# Single and combined mutations in a helical minibinder against a DUF1828 domain-containing protein

The binder covers a patch of the target that is largely aromatic, with a tyrosine-bearing loop at its centre, the face of a helix on one side, and on the other the edge of a strand and the chain's two ends. The target is a DUF1828 domain-containing protein from Comamonadaceae, possibly one domain of a longer chain. The binder is a 63-residue helical minibinder. Every structure and every effect on binding described here is computed, read from a structure prediction model's assessment of the interface, and none is measured.

Target sequence: MPLDIGFLRQDGTHDCRLQLQNDGCYWFLHPWFVRVQETTGRYVDLYGDAQFHESNGLSALAHAISQARTAAGTQPREWRVHTGTQLKPVPQELYDTVQRAELLKTIERFQALVEEAKSRGATLYFWGD

Starting binder sequence: SEMRMLREFVQRLKERFPGFSDVAYQQLARLVASNASTEEEMAAFQAEIEERIEAYVAFVMSR

The predicted pose of the binder on its target:
Amino acid sequence: MPLDIGFLRQDGTHDCRLQLQNDGCYWFLHPWFVRVQETTGRYVDLYGDAQFHESNGLSALAHAISQARTAAGTQPREWRVHTGTQLKPVPQELYDTVQRAELLKTIERFQALVEEAKSRGATLYFWGD
Amino acid sequence: SEMRMLREFVQRLKERFPGFSDVAYQQLARLVASNASTEEEMAAFQAEIEERIEAYVAFVMSR
Repeated sequence: MPLDIGFLRQDGTHDCRLQLQNDGCYWFLHPWFVRVQETTGRYVDLYGDAQFHESNGLSALAHAISQARTAAGTQPREWRVHTGTQLKPVPQELYDTVQRAELLKTIERFQALVEEAKSRGATLYFWGD
Repeated sequence: SEMRMLREFVQRLKERFPGFSDVAYQQLARLVASNASTEEEMAAFQAEIEERIEAYVAFVMSR
């Protein structure tokens, strides 16, 4: 089940524009989401809600996404991203194989969405459904 | 659903055991998601985690 990202329409319905899942994309981005939480108090949590506006952390989020885009660009064509730790039945670390091109597409869509929120003066919503 | 259960778990941890970071609460949910495939397994694993946190907090408070 994904984390939905988008805008609230005037009639109260969700304009869901991008989704992040419990996968290599989210966990690659997670260190930057931690930094955003540390500087703004707002956390992009798979299991929670968040709101970002120009007055409340949107610029910090934009900066973090820009840094993540640069970092993704330096990765190999594909690589493994740690996504979790299994303890049972057999202990093992869990990974997703991430394709750089696909990760960059997602990051660029995310970046464009943040820029749209800034240009519209709108709140960017995160819904952990 | 699994997402709802994990969201409820995080909220319950924050209420019962305040004072950890938001990141720490998600990491506990991540552990549940990595170790349980069914709602029944998730509930059991969540209960085990809560029991361990409760014991830890009791120990720290007794120092």

In the starting complex, helix 1 of the binder (M3, L6, R7) lies against target Y47, with M1, D49 and D129 close by. Helix 2 carries the rest. V23 and Q26 face target Y26, W27, H30, V34 and Y43, while R30, L31, S34 and N35 run along the target segment from H82 to K88. Each step below mutates the best design so far, called the template.

1. M to F at position 3, near the start of helix 1, is predicted to make binding stronger. In the starting design, M3 packs against target M1, Y47 and D129. F3 keeps M1 and Y47 and adds P2, L46 and G128, though it no longer touches D129. The likely reason is that a flat aromatic ring covers more of this mostly nonpolar corner. F3 enters the template.

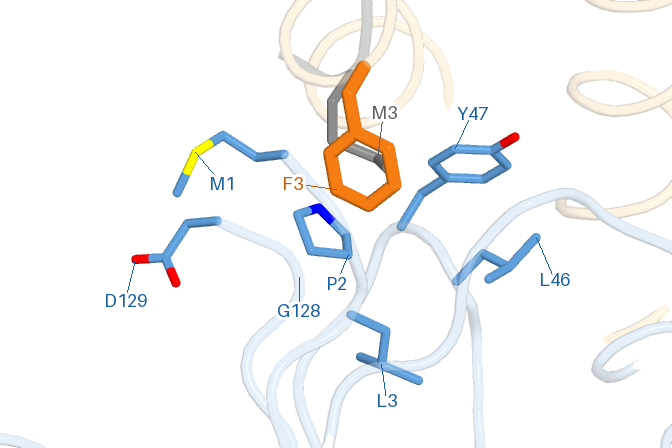
Close-up of M to F at position 3, with the old side chain in gray, the new one in orange and target residues M1, P2, L3, L46, Y47, G128 and D129 in blue. The close-ups each come from a single predicted structure, whose polar contacts are dashed; the discussion ignores those that don't recur across predictions.

2. The short version for F to W at position 3, R to D at position 30 and L to N at position 31, made together: likely much worse binding. In the template, F3 packs on the M1 to Y47 corner, R30 packs on target W27 and hydrogen-bonds to the backbone of H82 and T83, and L31 packs on L87. The model finds no dependable placement for the variant, so no new contacts can be described. Losing a positive charge at 30 and a nonpolar chain at 31 may both hurt, but the three effects cannot be separated. The template is unchanged.

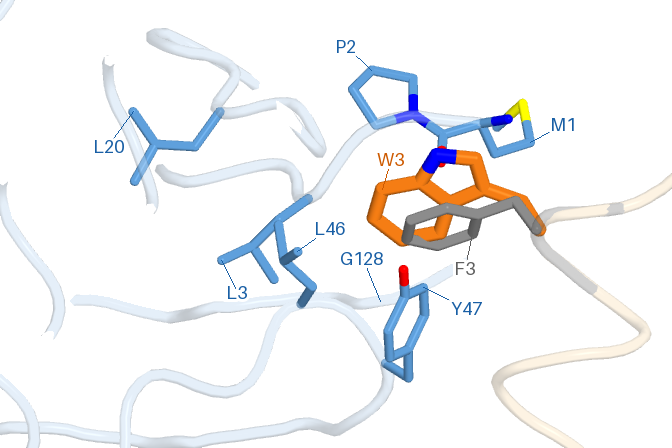
Close-up of F to W at position 3, the variant laid onto the earlier design's pose, with target residues M1, P2, L3, L20, L46, Y47 and G128.

3. A to Y at position 29, in the middle of helix 2, likely makes the binder, relative to the template, a much looser binder. A29 is a small residue resting on target Y47. With tyrosine there, the predicted complex loses its definition and no contact can be assigned to Y29. The probable cause is bulk, since a large ring needs room that the alanine does not. A29 is retained.

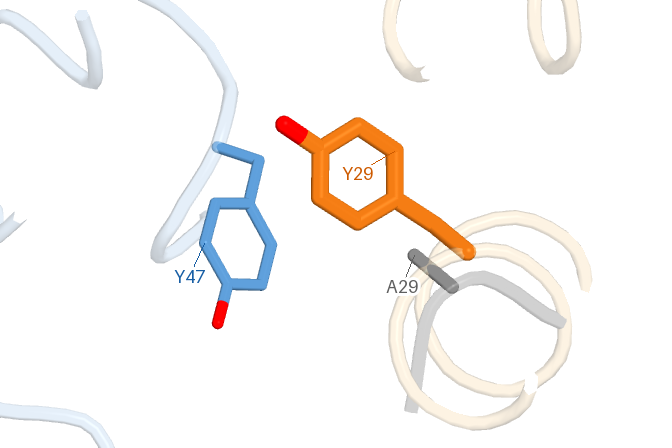
Close-up of A to Y at position 29, with target residue Y47.

4. Predicted affinity for the R to M variant at position 7 goes down sharply. R7, on helix 1, packs on target Y47, G128 and D129, forms a salt bridge with D49 and hydrogen-bonds to the backbone of G128. M7 keeps all the packing and loses both polar interactions. It seems that a nonpolar chain, even one of similar length, leaves this acidic spot unanswered. R7 stays in the template.

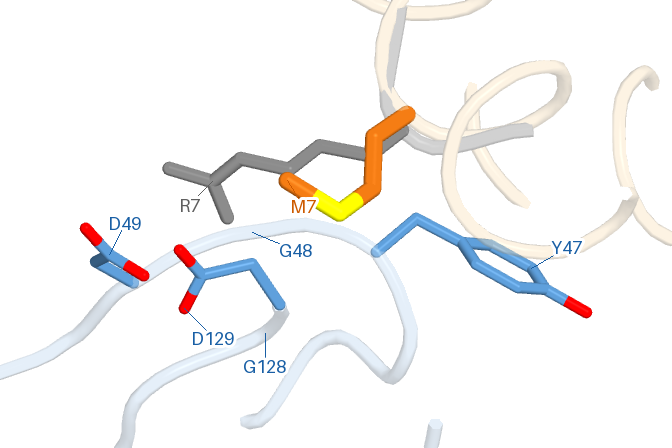
Close-up of R to M at position 7, with target residues Y47, G48, D49, G128 and D129.

5. A to V at position 33, on helix 2, is predicted to make binding weaker. A33 sits at the margin of the interface, only grazing target N22 and Y47, and V33 does the same. The one recorded change is elsewhere, where binder S34 no longer packs on target T85. These contacts do not really explain the drop. A33 is kept.

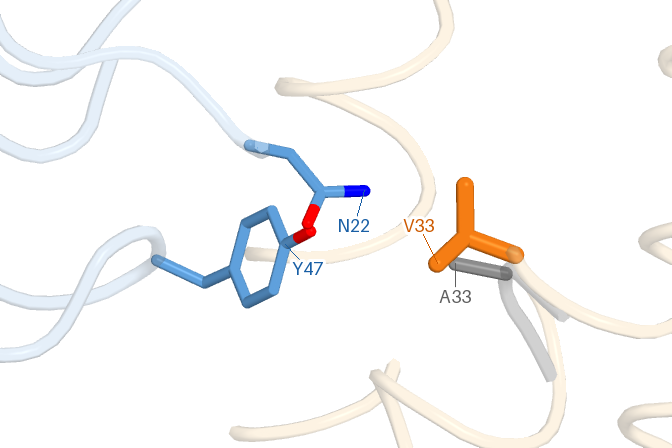
Close-up of A to V at position 33, with target residues N22 and Y47.

6. The short version for V to A at position 23: likely much worse binding. V23, near the start of helix 2, packs on target V34 and Y43. A23 still reaches Y43 but not V34, and the neighbouring Q26 loses its packing on W27. Binder F3 picks up D129, which evidently does not compensate. The smaller side chain probably leaves a nonpolar contact unfilled. V23 remains.

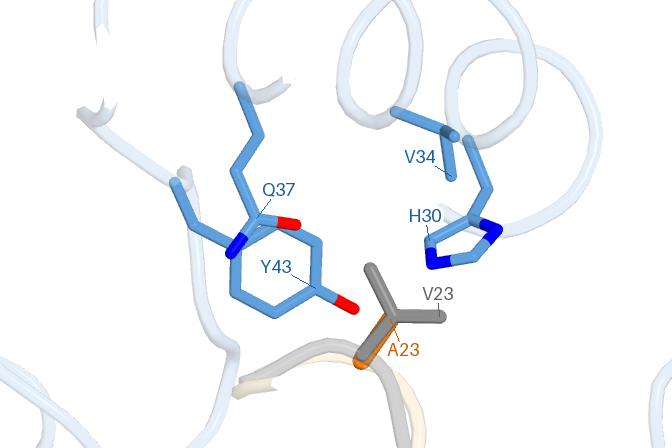
Close-up of V to A at position 23, with target residues H30, V34, Q37 and Y43.

7. Q to F at position 26 likely makes the binder, relative to the template, a much looser binder. Q26, on helix 2, hydrogen-bonds to target Y26, H30 and Y43 and to the backbone of L46, while packing among Y26, W27, Y43, D45 and Y47. F26 holds all of that packing and adds H30 and L46, but every hydrogen bond is gone. The inference is that this pocket, although lined with aromatics, needs a polar partner more than extra nonpolar surface. Q26 is kept.

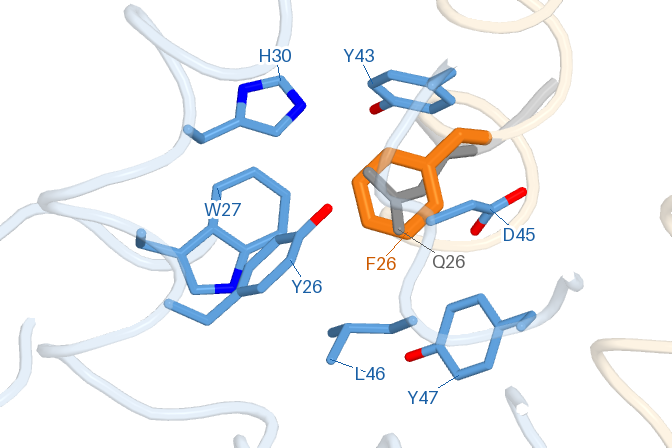
Close-up of Q to F at position 26, with target residues Y26, W27, H30, Y43, D45, L46 and Y47.

8. Predicted affinity for the A to G variant at position 29 goes down. A29 packs on target Y47, whereas G29 hardly reaches it, and S34 again loses T85. Removing the methyl group costs a contact, and glycine also tends to loosen a helix, so either could contribute. The template keeps A29.

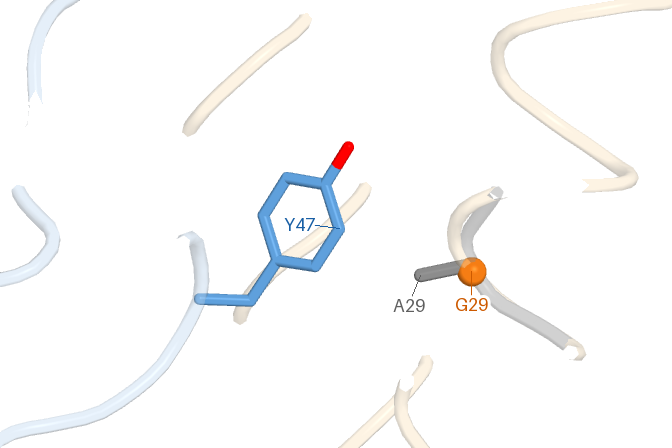
Close-up of A to G at position 29, with target residue Y47.

9. V to E at position 23, Q to L at position 26 and S to E at position 37, made together, are predicted to make binding much weaker. In the template, V23 packs on target V34 and Y43, Q26 supplies the hydrogen bonds described in step 7, and S37, in a loop, has no lasting contact. The variant's pose is too uncertain to read. A charge at 23 and a nonpolar chain at 26 both clash with the chemistry around them, but the data do not divide the blame. None of the three is carried forward.

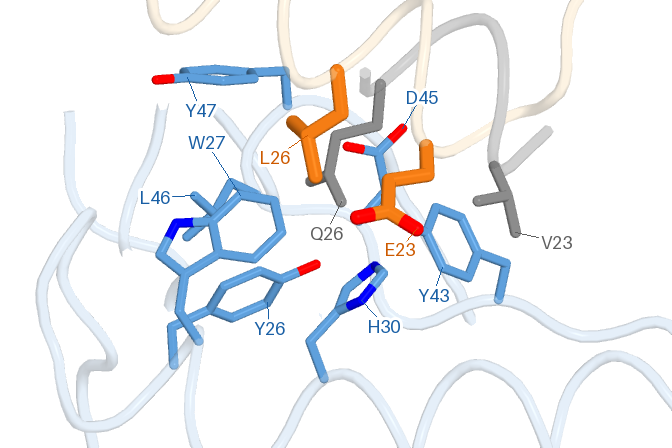
Close-up of Q to L at position 26 and V to E at position 23, with target residues Y26, W27, H30, Y43, D45, L46 and Y47.

10. The short version for R to H at position 7: likely no change. R7 offers a salt bridge to target D49 and a hydrogen bond to the backbone of G128. H7 has neither, yet it packs on Y47, G48, G128 and D129. Nearby, Q26 gains a hydrogen bond to D45 and loses those to H30 and to the backbone of L46. Histidine is polar and can carry a positive charge, which may be why it is tolerated here when methionine is not. With no predicted gain, R7 stays.

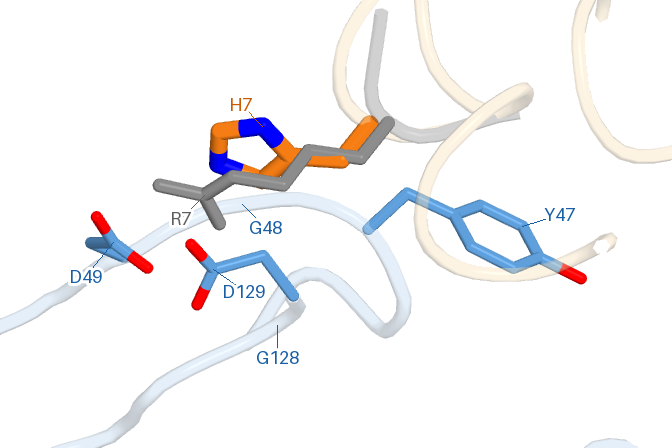
Close-up of R to H at position 7, with target residues Y47, G48, D49, G128 and D129.

11. R to Q at position 7, V to Q at position 23 and L to I at position 31, made together, likely make the binder, relative to the template, a much looser binder. The template's R7 pairs with target D49, V23 packs on V34 and Y43, and L31 packs on L87. No trustworthy pose emerges for the variant. The polar glutamine at 23 is a plausible contributor, since that site faces nonpolar surface, but no single mutation can be held responsible. The template carries on as before.

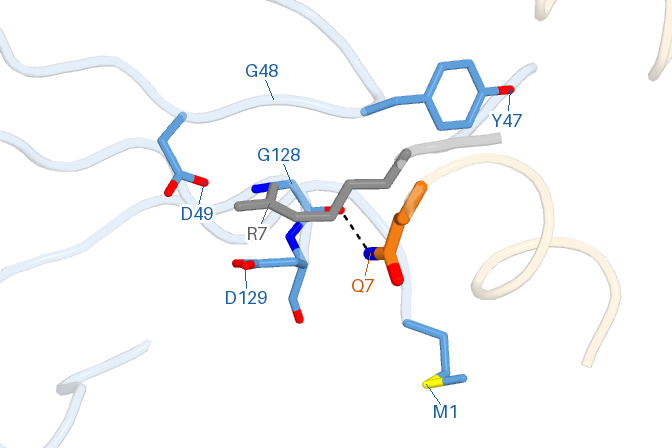
Close-up of R to Q at position 7, with target residues M1, Y47, G48, D49, G128 and D129.

12. Predicted affinity for the L to I variant at position 6 goes down. L6, on helix 1, packs on target Y47, and so does I6. Around it, F3 exchanges P2 for D129 and S34 loses T85. Because the direct contact survives, the contacts explain little; the different shape of isoleucine may simply fit less well. L6 is retained.

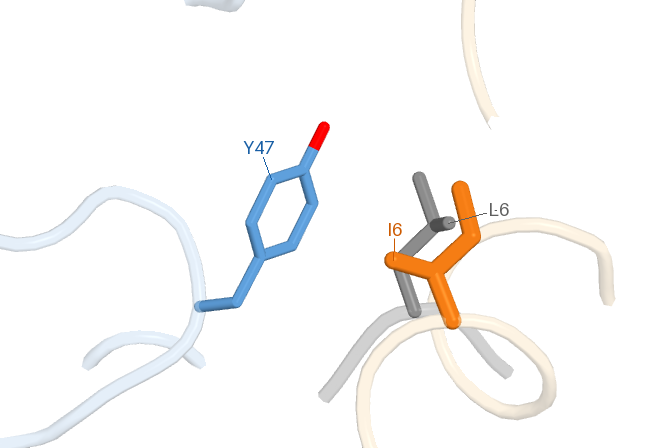
Close-up of L to I at position 6, with target residue Y47.

13. Q to R at position 26, A to F at position 29 and A to V at position 33, made together, are predicted to make binding much weaker. All three lie on helix 2, where Q26 hydrogen-bonds within the aromatic pocket, A29 rests on target Y47 and A33 grazes N22 and Y47. The model gives no reliable arrangement for the variant. Added bulk at all three positions is a reasonable suspect, though their shares remain unknown. The template is untouched.

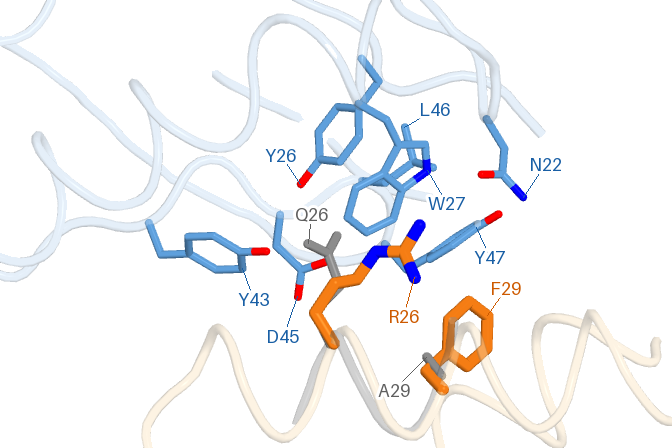
Close-up of Q to R at position 26 and A to F at position 29, with target residues N22, Y26, W27, Y43, D45, L46 and Y47.

14. The short version for L to R at position 6: likely much worse binding. L6 packs on the ring of target Y47. With arginine in its place, the predicted complex is no longer well defined, and R6 has no contacts that can be trusted. A probable reason is that a charged chain is poorly suited to a site where leucine makes a purely nonpolar contact. L6 stays.

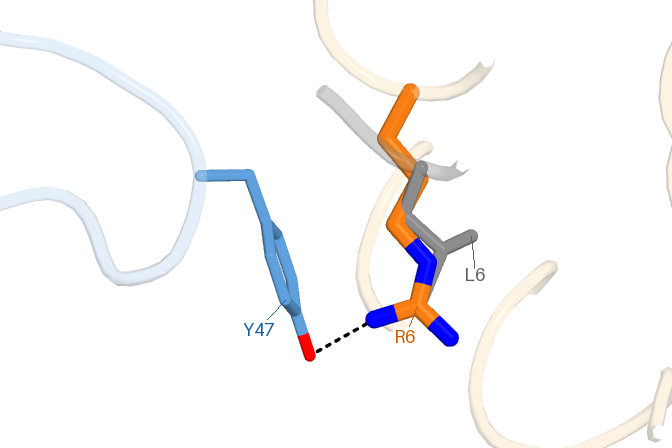
Close-up of L to R at position 6, with target residue Y47.

15. N to T at position 35, toward the end of helix 2, likely makes the binder, relative to the template, a tighter binder. N35 hydrogen-bonds to the backbone of target T85 and L87 and packs on Q86 and L87. T35 keeps the hydrogen bond to L87 and the packing there, gives up T85 and Q86, and adds K88. Elsewhere, F3 gains D129, L31 gains T85 and F45 gains K88. Threonine's mix of a hydroxyl and a methyl group may suit this edge. T35 joins F3 in the template.

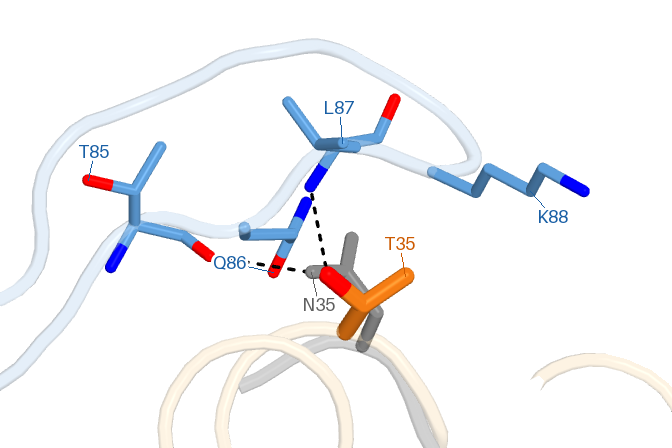
Close-up of N to T at position 35, with target residues T85, Q86, L87 and K88.

16. Predicted affinity for the Q to P variant at position 27 goes down sharply. Q27, on helix 2, only brushes target W27 and H30, so little direct contact is at stake. The variant has no clear predicted pose. Proline disrupts helices, and a disturbed helix 2 would upset many neighbouring contacts, which is the likeliest explanation. Q27 is kept.

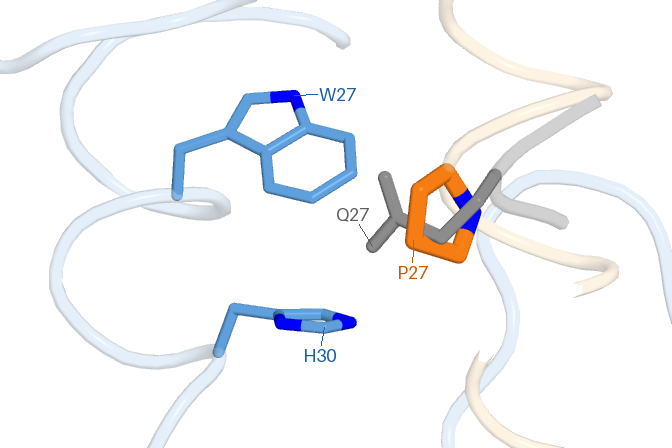
Close-up of Q to P at position 27, with target residues W27 and H30.

17. F to R at position 3, R to Q at position 30 and E to D at position 54, made together, are predicted to make binding stronger. F3 packs broadly over target M1, P2, L46, Y47, G128 and D129. R3 packs only on M1 and Y47 but hydrogen-bonds to the backbone of M1, L46 and G128. Q30 keeps W27 and the backbone of T83, loses G84 and the backbone of H82, and gains a hydrogen bond to N22. Position 54 touches nothing steadily before or after. New polar contacts at 3 and 30 may account for the gain, but their shares are not resolved. All three mutations are carried forward.

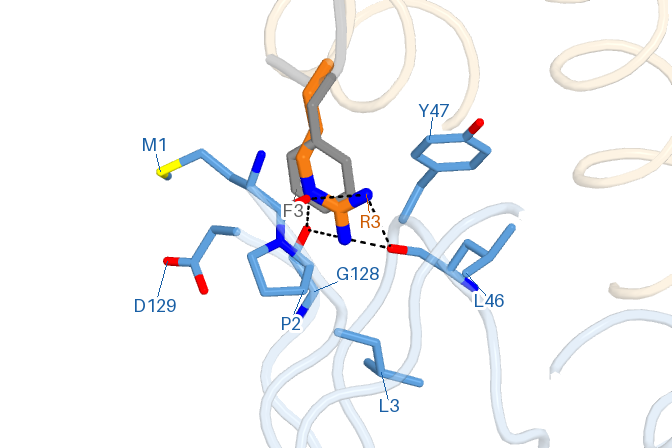
Close-up of F to R at position 3, with target residues M1, P2, L3, L46, Y47, G128 and D129.

This last template is the best design overall, and its predicted binding is much stronger than that of the starting design. It differs from the start by R3, Q30, T35 and D54.

Final binder sequence: SERRMLREFVQRLKERFPGFSDVAYQQLAQLVASTASTEEEMAAFQAEIEERIDAYVAFVMSR

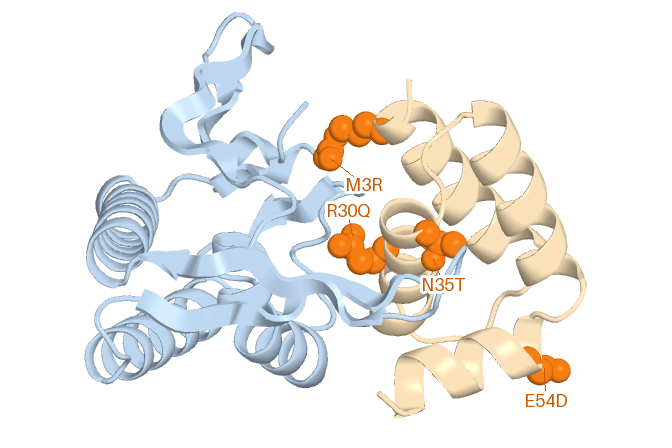
The whole final complex, with the target in pale blue, the binder in pale orange and the side chains that differ from the start as orange spheres.

What this target wants, as far as the predictions go, is a helix pair that closes around Y47 and meets each neighbouring patch with matching chemistry. Q26 is central: it hydrogen-bonds within an aromatic pocket, and phenylalanine loses those bonds at a large predicted cost. V23 should stay nonpolar and large enough to reach V34 and Y43, as alanine falls short. Against Y47, the predictions favor leucine at 6 over isoleucine and especially arginine, and alanine at 29 over both glycine and tyrosine. Position 33 also favors alanine over valine, for reasons the contacts leave open.

Beside D49 and the target's C-terminal end, position 7 favors arginine or histidine, and methionine is disfavored. Position 3 is more adaptable: phenylalanine improves on methionine by packing, and arginine appears in the best design with hydrogen bonds to the backbone, though only alongside other changes. The same caution applies to glutamine at 30. Along the T85 to K88 edge, threonine at 35 is favored over asparagine, and L31 is best left alone, since its replacements appear only in combinations that fare badly. The main things to avoid are nonpolar replacements at 7 and 26, a charge at 6, a bulky ring at 29 and proline within helix 2.